Nanobody design against a putative Se/S carrier protein-like domain

A glutamate projected from a loop of the target, flanked in the binding site by aromatic side chains and two helical stretches. The target was a putative Se/S carrier protein-like domain-containing protein from Clostridia, possibly just one domain of it. Nothing here was measured: every structure and outcome was a computed prediction.

Target: MKENKTFLATFLSVSHAVKFEKVLKQAGYYTYSIPVPREISSSCGIAVRFTGESTDFIEGFVKTHKLQMDRLYEVKENEDTGKKSYMLISDKP

Starting nanobody: QVQLQESGGGLVQPGGSLRLSCAASGLTAKIASMSWYRQAPGKERELVATTYSISGLTQYADSVKGRFTISRDNAKNTVSLQMNSLKPEDTAVYYCNLRALSGNVIYEYWGQGTQVTVSS

Modelled complex:
């Protein structure tokens, strides 16, 4: 089976984050809100972490459902230490 | 006990058409999405098309837009993929995927796969 990737989205406002999480959950994505990681600067202190197949499909999902997000990161985890890193993928205007 | 049954695969010439079907049985949770994936030999499995239950929207991989159509029969919990203008690169095992919600818990189910071969 193809393994899903983990993404993190940040937002300009809490209301955007709440809607983003709600719509993703309704579509069957593993999704939950977390505090924005210290490595990331954001206007809103809440981020949404979720799983998805690919960057292209997630960006298409956002456009199709008319969601708003600020930045999109891929979450990488070091298998030996368990530490997470965040690779910036998209800076949506 | 949830089961997904795929059907409709086979051998077809380039330019031809096939219609895949996937029927879900034993499901007690609310369907969030139904999707088709495919995996060609030596390649990673890729998402082909998805229909989202609540929004009613559909989404396609770029490589199949305009040629494939995903549809769902809500009364029978069946999803279909109409594949037109088939090309050799569409050759793959096609898998049905269903994601369901019960409260905040997501359940994912996979079919066994059905072979599609496009060859002259």

Residues were numbered sequentially along each chain, without an antibody numbering scheme. Initially, the binder's framework met target Glu53, CDR2 lay against the helical residues Phe57, Phe61 and His65, and CDR3 covered the loop from Gly28 to Tyr30. Each trial edited the binder and was compared with the working design, the best so far.

Trial 1 was p.Ser33Arg/p.Ile106Val/p.Tyr107His. In CDR1, Ser33 had grazed target Ala27; in CDR3, Ile106 had rested on target Gly28, Tyr29 and Tyr30, while Tyr107 had no lasting contact. The modelled interface improved, and this became the working design. Arg33 formed a salt bridge with target Glu53, Val106 kept Gly28 and Tyr30, and His107 stayed unengaged. Binder Arg99 gained target Tyr30 and Ser55 leaned on target His65, though binder Asp62 approached the like-charged target Asp56. The salt bridge was a plausible cause, but was not tested alone.

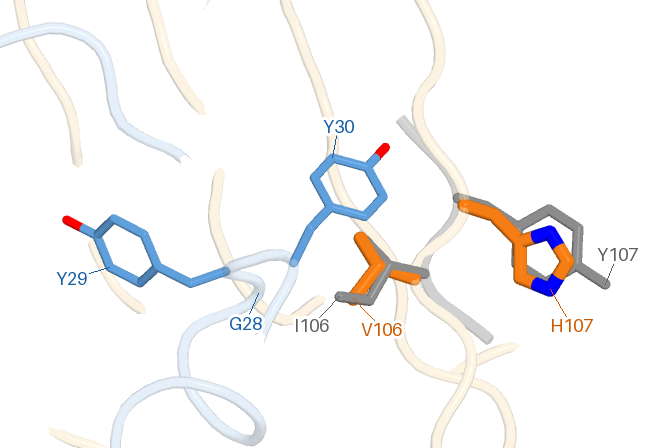
Edits p.Ile106Val/p.Tyr107His near target Gly28, Tyr29 and Tyr30, with old side chains gray, new ones orange and target residues blue. Only one of the repeated predictions is pictured each time, with dashes for its possible hydrogen bonds; the text goes by what most predictions agree on, which may be fewer bonds.

Trial 2, p.Tyr52Arg, replaced a CDR2 tyrosine that lay against target Ala27, Tyr29 and Phe61 and hydrogen-bonded to Tyr29. The predicted effect was strongly negative, and no reliable binding geometry emerged. A flexible, charged chain probably could not replace a flat ring in this largely nonpolar patch.

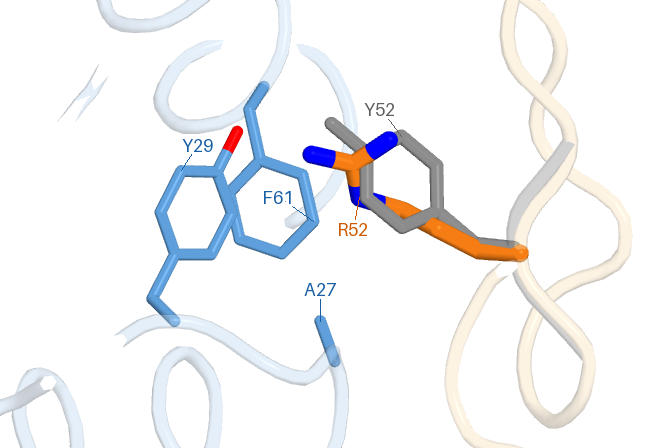
Edit p.Tyr52Arg laid onto the earlier pose, with target Ala27, Tyr29 and Phe61.

Trial 3, p.Thr50Asp/p.Tyr52Trp, changed the same tyrosine and CDR2 Thr50, which skimmed target Phe57. The variant was predicted to bind far worse, with its placement uncertain. Tryptophan was bulkier and lacked the hydroxyl, while aspartate put charge near a hydrophobic ring; either might have been responsible.

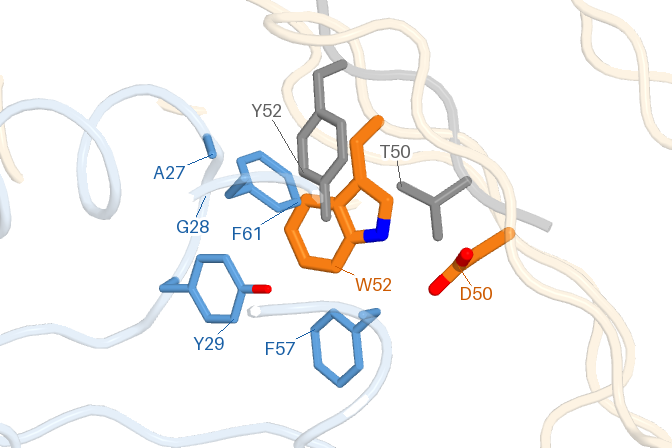
Edits p.Thr50Asp/p.Tyr52Trp near target Tyr29, Phe57 and Phe61.

In trial 4, p.Arg33Lys/p.Tyr52Gly/p.Val106Thr altered the binder's partners for target Glu53, Tyr29 and Tyr30, respectively. The modelled interface deteriorated sharply, leaving no dependable contacts to read. Losing the whole ring at position 52 may have sufficed, so lysine and threonine could not be judged separately.

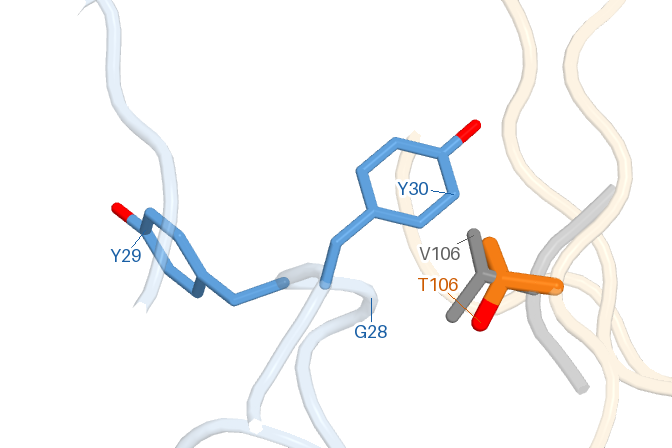
Edit p.Val106Thr overlaid on the earlier pose, with target Gly28, Tyr29 and Tyr30.

Trial 5 was p.Arg99His. This CDR3 arginine hydrogen-bonded to the backbone of target Gly28, lay against Tyr30 and formed a salt bridge with Glu53. The edit was predicted to destabilize the complex severely, and the binder found no convincing position. Histidine, shorter and mostly neutral, probably could not link those partners.

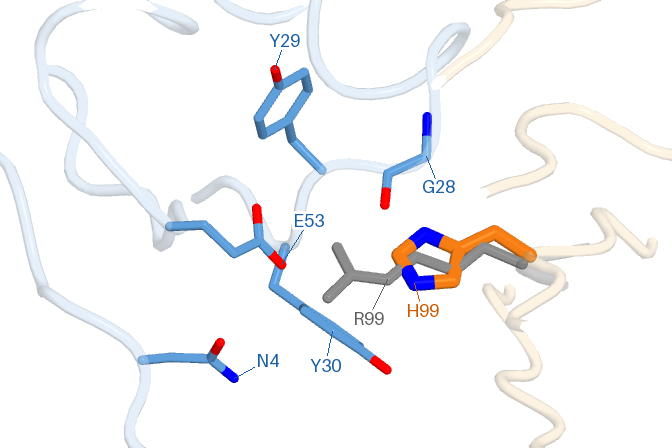
Edit p.Arg99His laid onto the earlier pose, with target Gly28, Tyr30 and Glu53.

Trial 6 combined p.Arg33Gln/p.Ile54Arg/p.His107Tyr. Arg33 had paired with target Glu53, CDR2 Ile54 had brushed target Gln26, and His107 had no stable partner. Predicted binding weakened greatly, and the arrangement was unresolved. Neutralizing position 33 was a likely contributor, although the other edits clouded the reading.

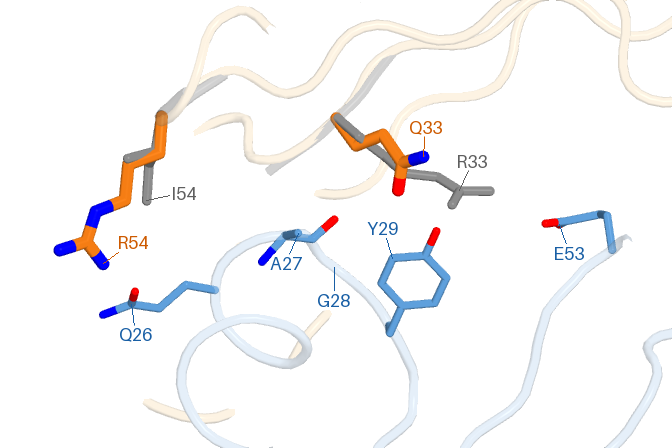
Edits p.Arg33Gln/p.Ile54Arg superimposed on the earlier pose, with target Gln26 and Glu53.

Trial 7, p.Arg99Gln, returned to the arginine linking target Gly28, Tyr30 and Glu53. The predicted effect was heavily negative, with no trustworthy pose. Glutamine could donate hydrogen bonds, but presumably lacked the necessary reach and charge.

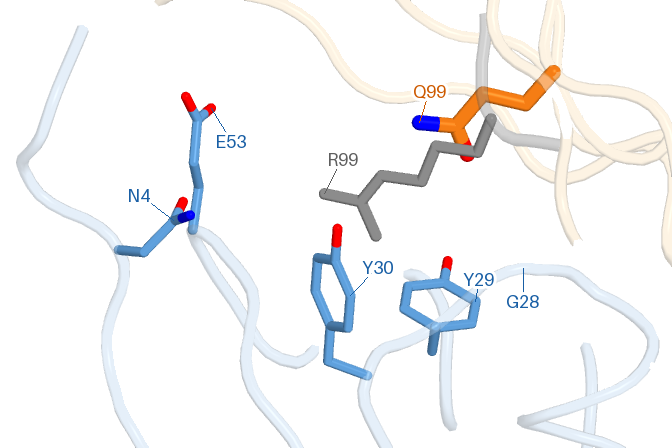
Edit p.Arg99Gln near target Gly28, Tyr30 and Glu53.

Trial 8, p.Gln59Val/p.Arg99Gly, changed that arginine along with CDR2 Gln59, which rested on target Phe57 and hydrogen-bonded to its backbone. The variant was predicted to bind much worse and could not be placed reliably. Neither new side chain could hydrogen-bond, though losing Arg99 alone could have explained the result.

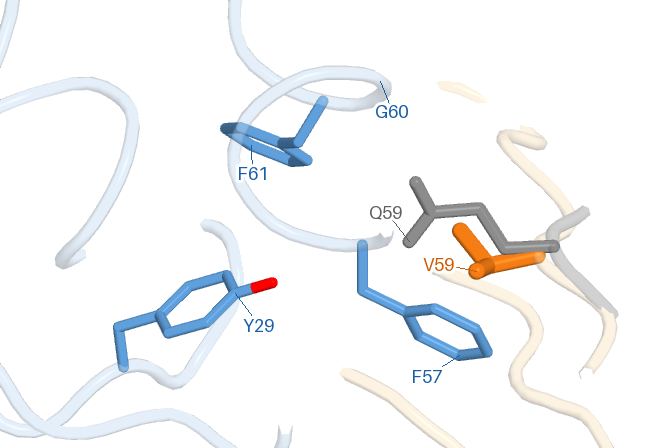
Edit p.Gln59Val laid onto the earlier pose, with target Phe57, Gly60 and Phe61.

In trial 9, p.Arg33Leu/p.Tyr52Ile/p.Asn104Lys replaced the binder's partners for target Glu53 and Tyr29, plus a CDR3 asparagine touching target Lys25. The modelled interface deteriorated drastically, and no clear pose remained. Possible causes included the missing salt bridge, the missing ring and repulsion between lysines.

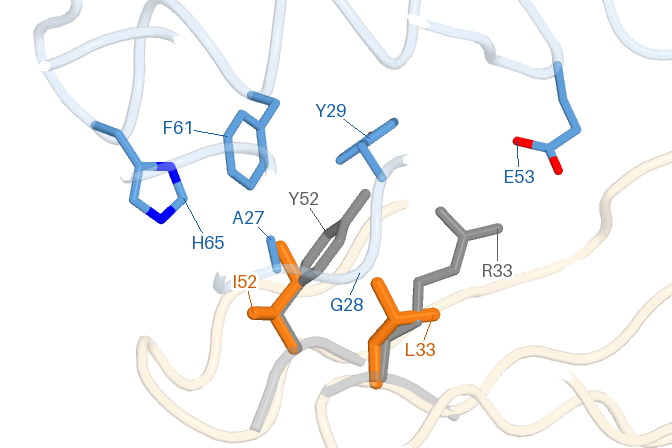
Edits p.Arg33Leu/p.Tyr52Ile overlaid on the earlier pose, with target Tyr29, Glu53 and Phe61.

Trial 10 was p.Leu101Tyr, at a CDR3 leucine lying against target Lys25. It was predicted to weaken binding greatly, and the new contacts were indeterminate. The larger, rigid ring may not have fitted beside the target helix.

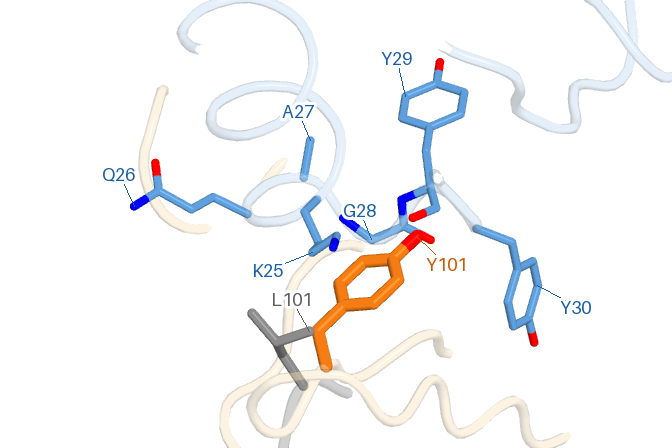
Edit p.Leu101Tyr laid onto the earlier pose, with target Lys25, Gln26 and Gly28.

Trial 11, p.Thr50Ser, removed a methyl group from a residue in only glancing contact with target Phe57. The predicted effect was strongly negative, with no credible pose. So faint a contact did not explain this; threonine may have supported the binder's own structure.

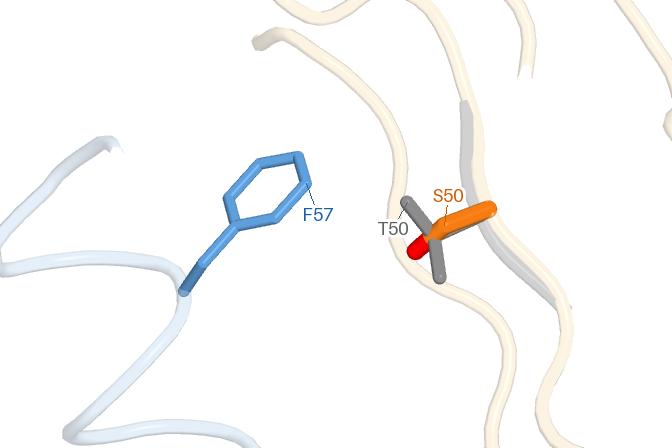
Edit p.Thr50Ser superimposed on the earlier pose, with target Phe57.

Trial 12 was p.Ser55Arg/p.Glu108Asp. CDR2 Ser55 had touched and hydrogen-bonded to target His65, while CDR3 Glu108 had grazed target Tyr30. This variant was predicted to bind worse. Arg55 still touched His65 but lost the hydrogen bond, Asp108 gained one to Tyr30, and binder Ile54 reached His65. The serine's bond perhaps mattered more than these gains.

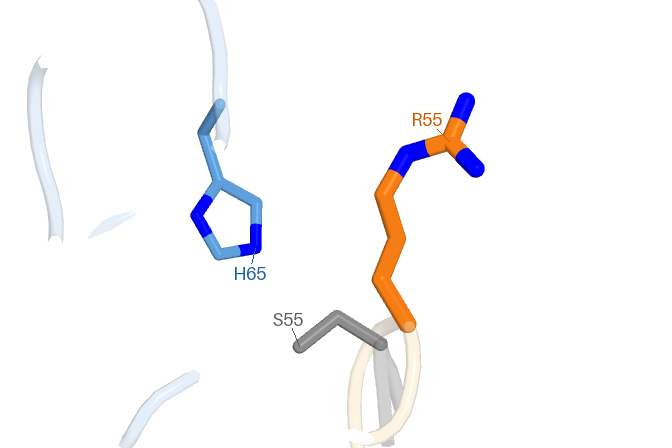
Edit p.Ser55Arg beside target His65.

Trial 13, p.Arg33Leu/p.Ser55Thr/p.Gln59Ile, altered the binder's polar links to target Glu53, His65 and the Phe57 backbone. The edits were predicted to destabilize the complex severely, leaving its geometry uncertain. Threonine retained a hydroxyl, but leucine and isoleucine could make no polar side-chain contacts, which probably contributed.

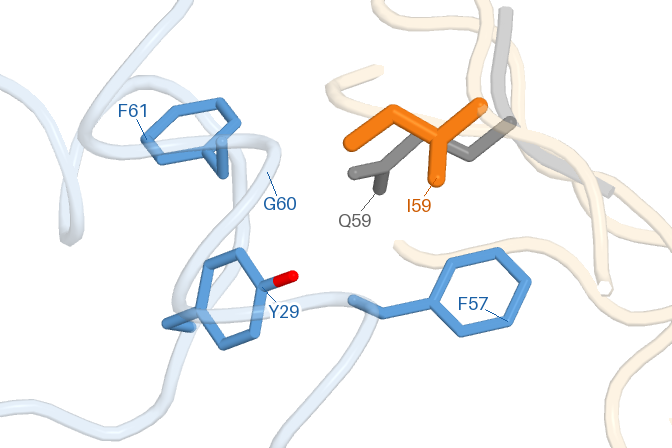
Edit p.Gln59Ile near target Phe57, Gly60 and Phe61.

In trial 14, p.Tyr52Gln/p.Arg99Leu replaced both the ring against target Tyr29 and Phe61 and the arginine spanning Gly28 and Glu53. The modelled interface deteriorated steeply, without a settled pose. Both positions had already resisted single edits, so both likely contributed.

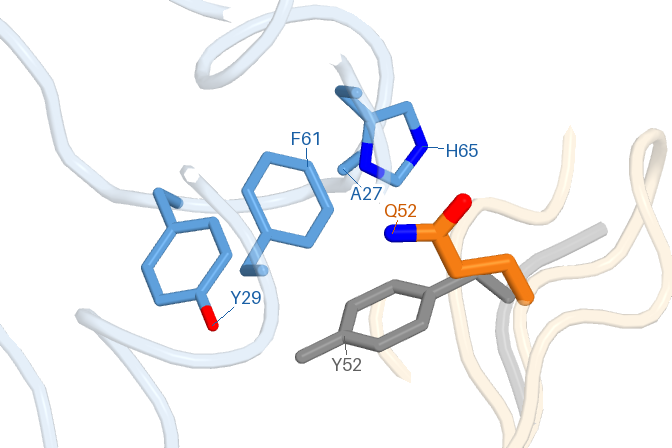
Edit p.Tyr52Gln laid onto the earlier pose, with target Tyr29, Phe61 and His65.

Trial 15, p.Arg99Lys/p.Leu101Lys/p.Glu108His, changed CDR3 residues touching target Glu53, Lys25 and, faintly, Tyr30. The variant was predicted to bind far worse, with no dependable placement. Lys99 kept the charge but lacked arginine's broad hydrogen-bonding group, and Lys101 may have repelled target Lys25; the effects were inseparable.

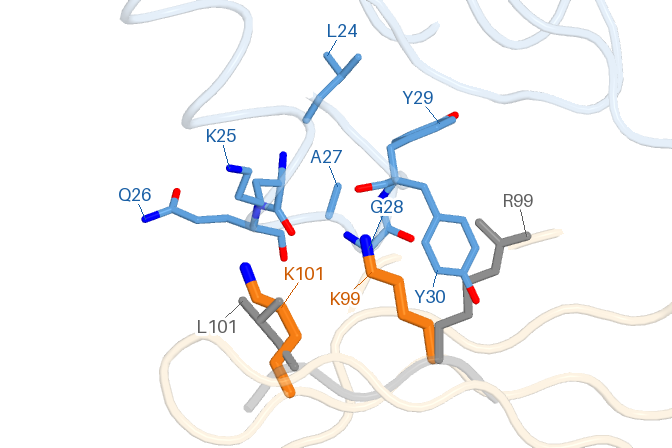
Edits p.Arg99Lys/p.Leu101Lys overlaid on the earlier pose, with target Lys25, Gly28 and Tyr30.

Trial 16 was p.Leu57Ile, at a CDR2 leucine resting on target Phe61 and Thr64. It was predicted to strengthen binding and was carried forward. Ile57 lay against Thr64 and His65, while binder Tyr52, Gln59 and Ala61 gained target His65, Phe61 and Phe57, respectively. Binder Ser55 lost its packing on His65, and Asn104 left target Lys25. Moving the side-chain branch apparently let CDR2 settle better along the helix.

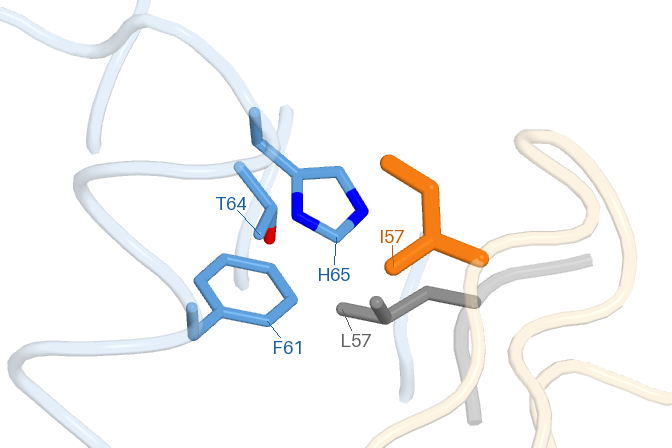
Edit p.Leu57Ile beside target Phe61, Thr64 and His65.

Trial 17, p.Leu101Ile, changed a leucine that now touched target Gln26. The predicted effect was neutral, and the working design kept leucine. Isoleucine made the same contact, suggesting that an aliphatic residue of equal size fitted where tyrosine had not.

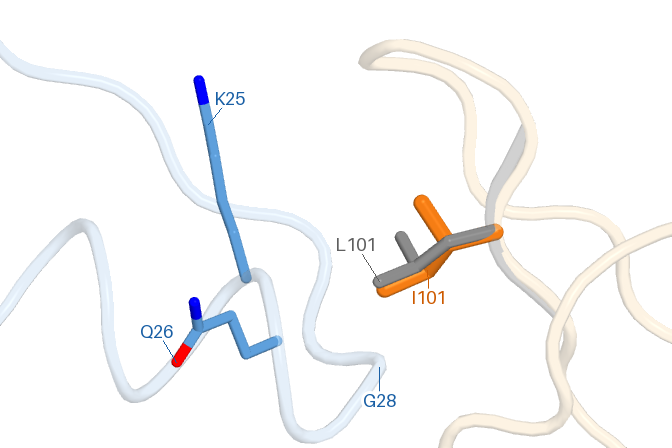
Edit p.Leu101Ile near target Lys25, Gln26 and Gly28.

Trial 18 was p.Ile54Lys/p.Glu108Gln. Ile54 had rested on target Gln26, and Glu108 had skimmed target Tyr30. The pair was predicted to stabilize the complex and was retained. Both contacts persisted, while binder Leu101 lost Gln26, so contacts did not explain the gain. A more positive binder may have suited the site's acidic residues, but neither edit was isolated.

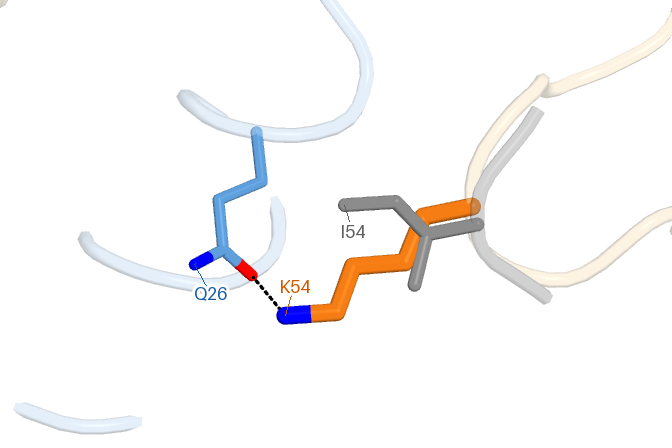
Edit p.Ile54Lys beside target Gln26.

That variant was the best overall, carrying p.Ser33Arg/p.Ile54Lys/p.Leu57Ile/p.Ile106Val/p.Tyr107His/p.Glu108Gln. It had a confidently modelled interface and was predicted to bind far better than the start.

Final nanobody: QVQLQESGGGLVQPGGSLRLSCAASGLTAKIARMSWYRQAPGKERELVATTYSKSGITQYADSVKGRFTISRDNAKNTVSLQMNSLKPEDTAVYYCNLRALSGNVVHQYWGQGTQVTVSS

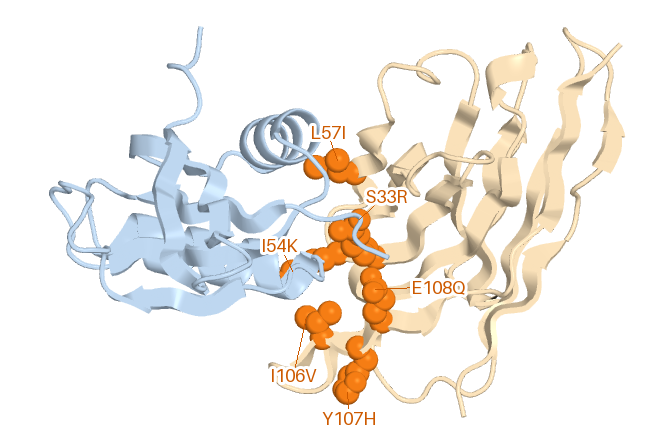
The final complex, with the target pale blue, the binder pale orange and side chains differing from the start as orange spheres.

The predictions favored a binder that surrounded target Glu53 with Arg33, Arg99 and the hydrogen-bonding framework Tyr37. The evidence was firmest for Arg99, which also held the target's Gly28 backbone, since position 33 never changed alone. On the helical side, they favored binder Tyr52 against target Tyr29 and Phe61, Ile57 against Thr64 and His65, and hydrogen bonds from Ser55 to His65 and from Gln59 to the Phe57 backbone. Medium-sized aliphatic residues suited binder positions 101 and 106, while Lys54 and Gln108 were favored as a pair. The changes to avoid, by these predictions, were replacing Arg99 or Tyr52, removing the charge at 33, placing a bulky ring at 101, and trimming Thr50, however minor its contact looked.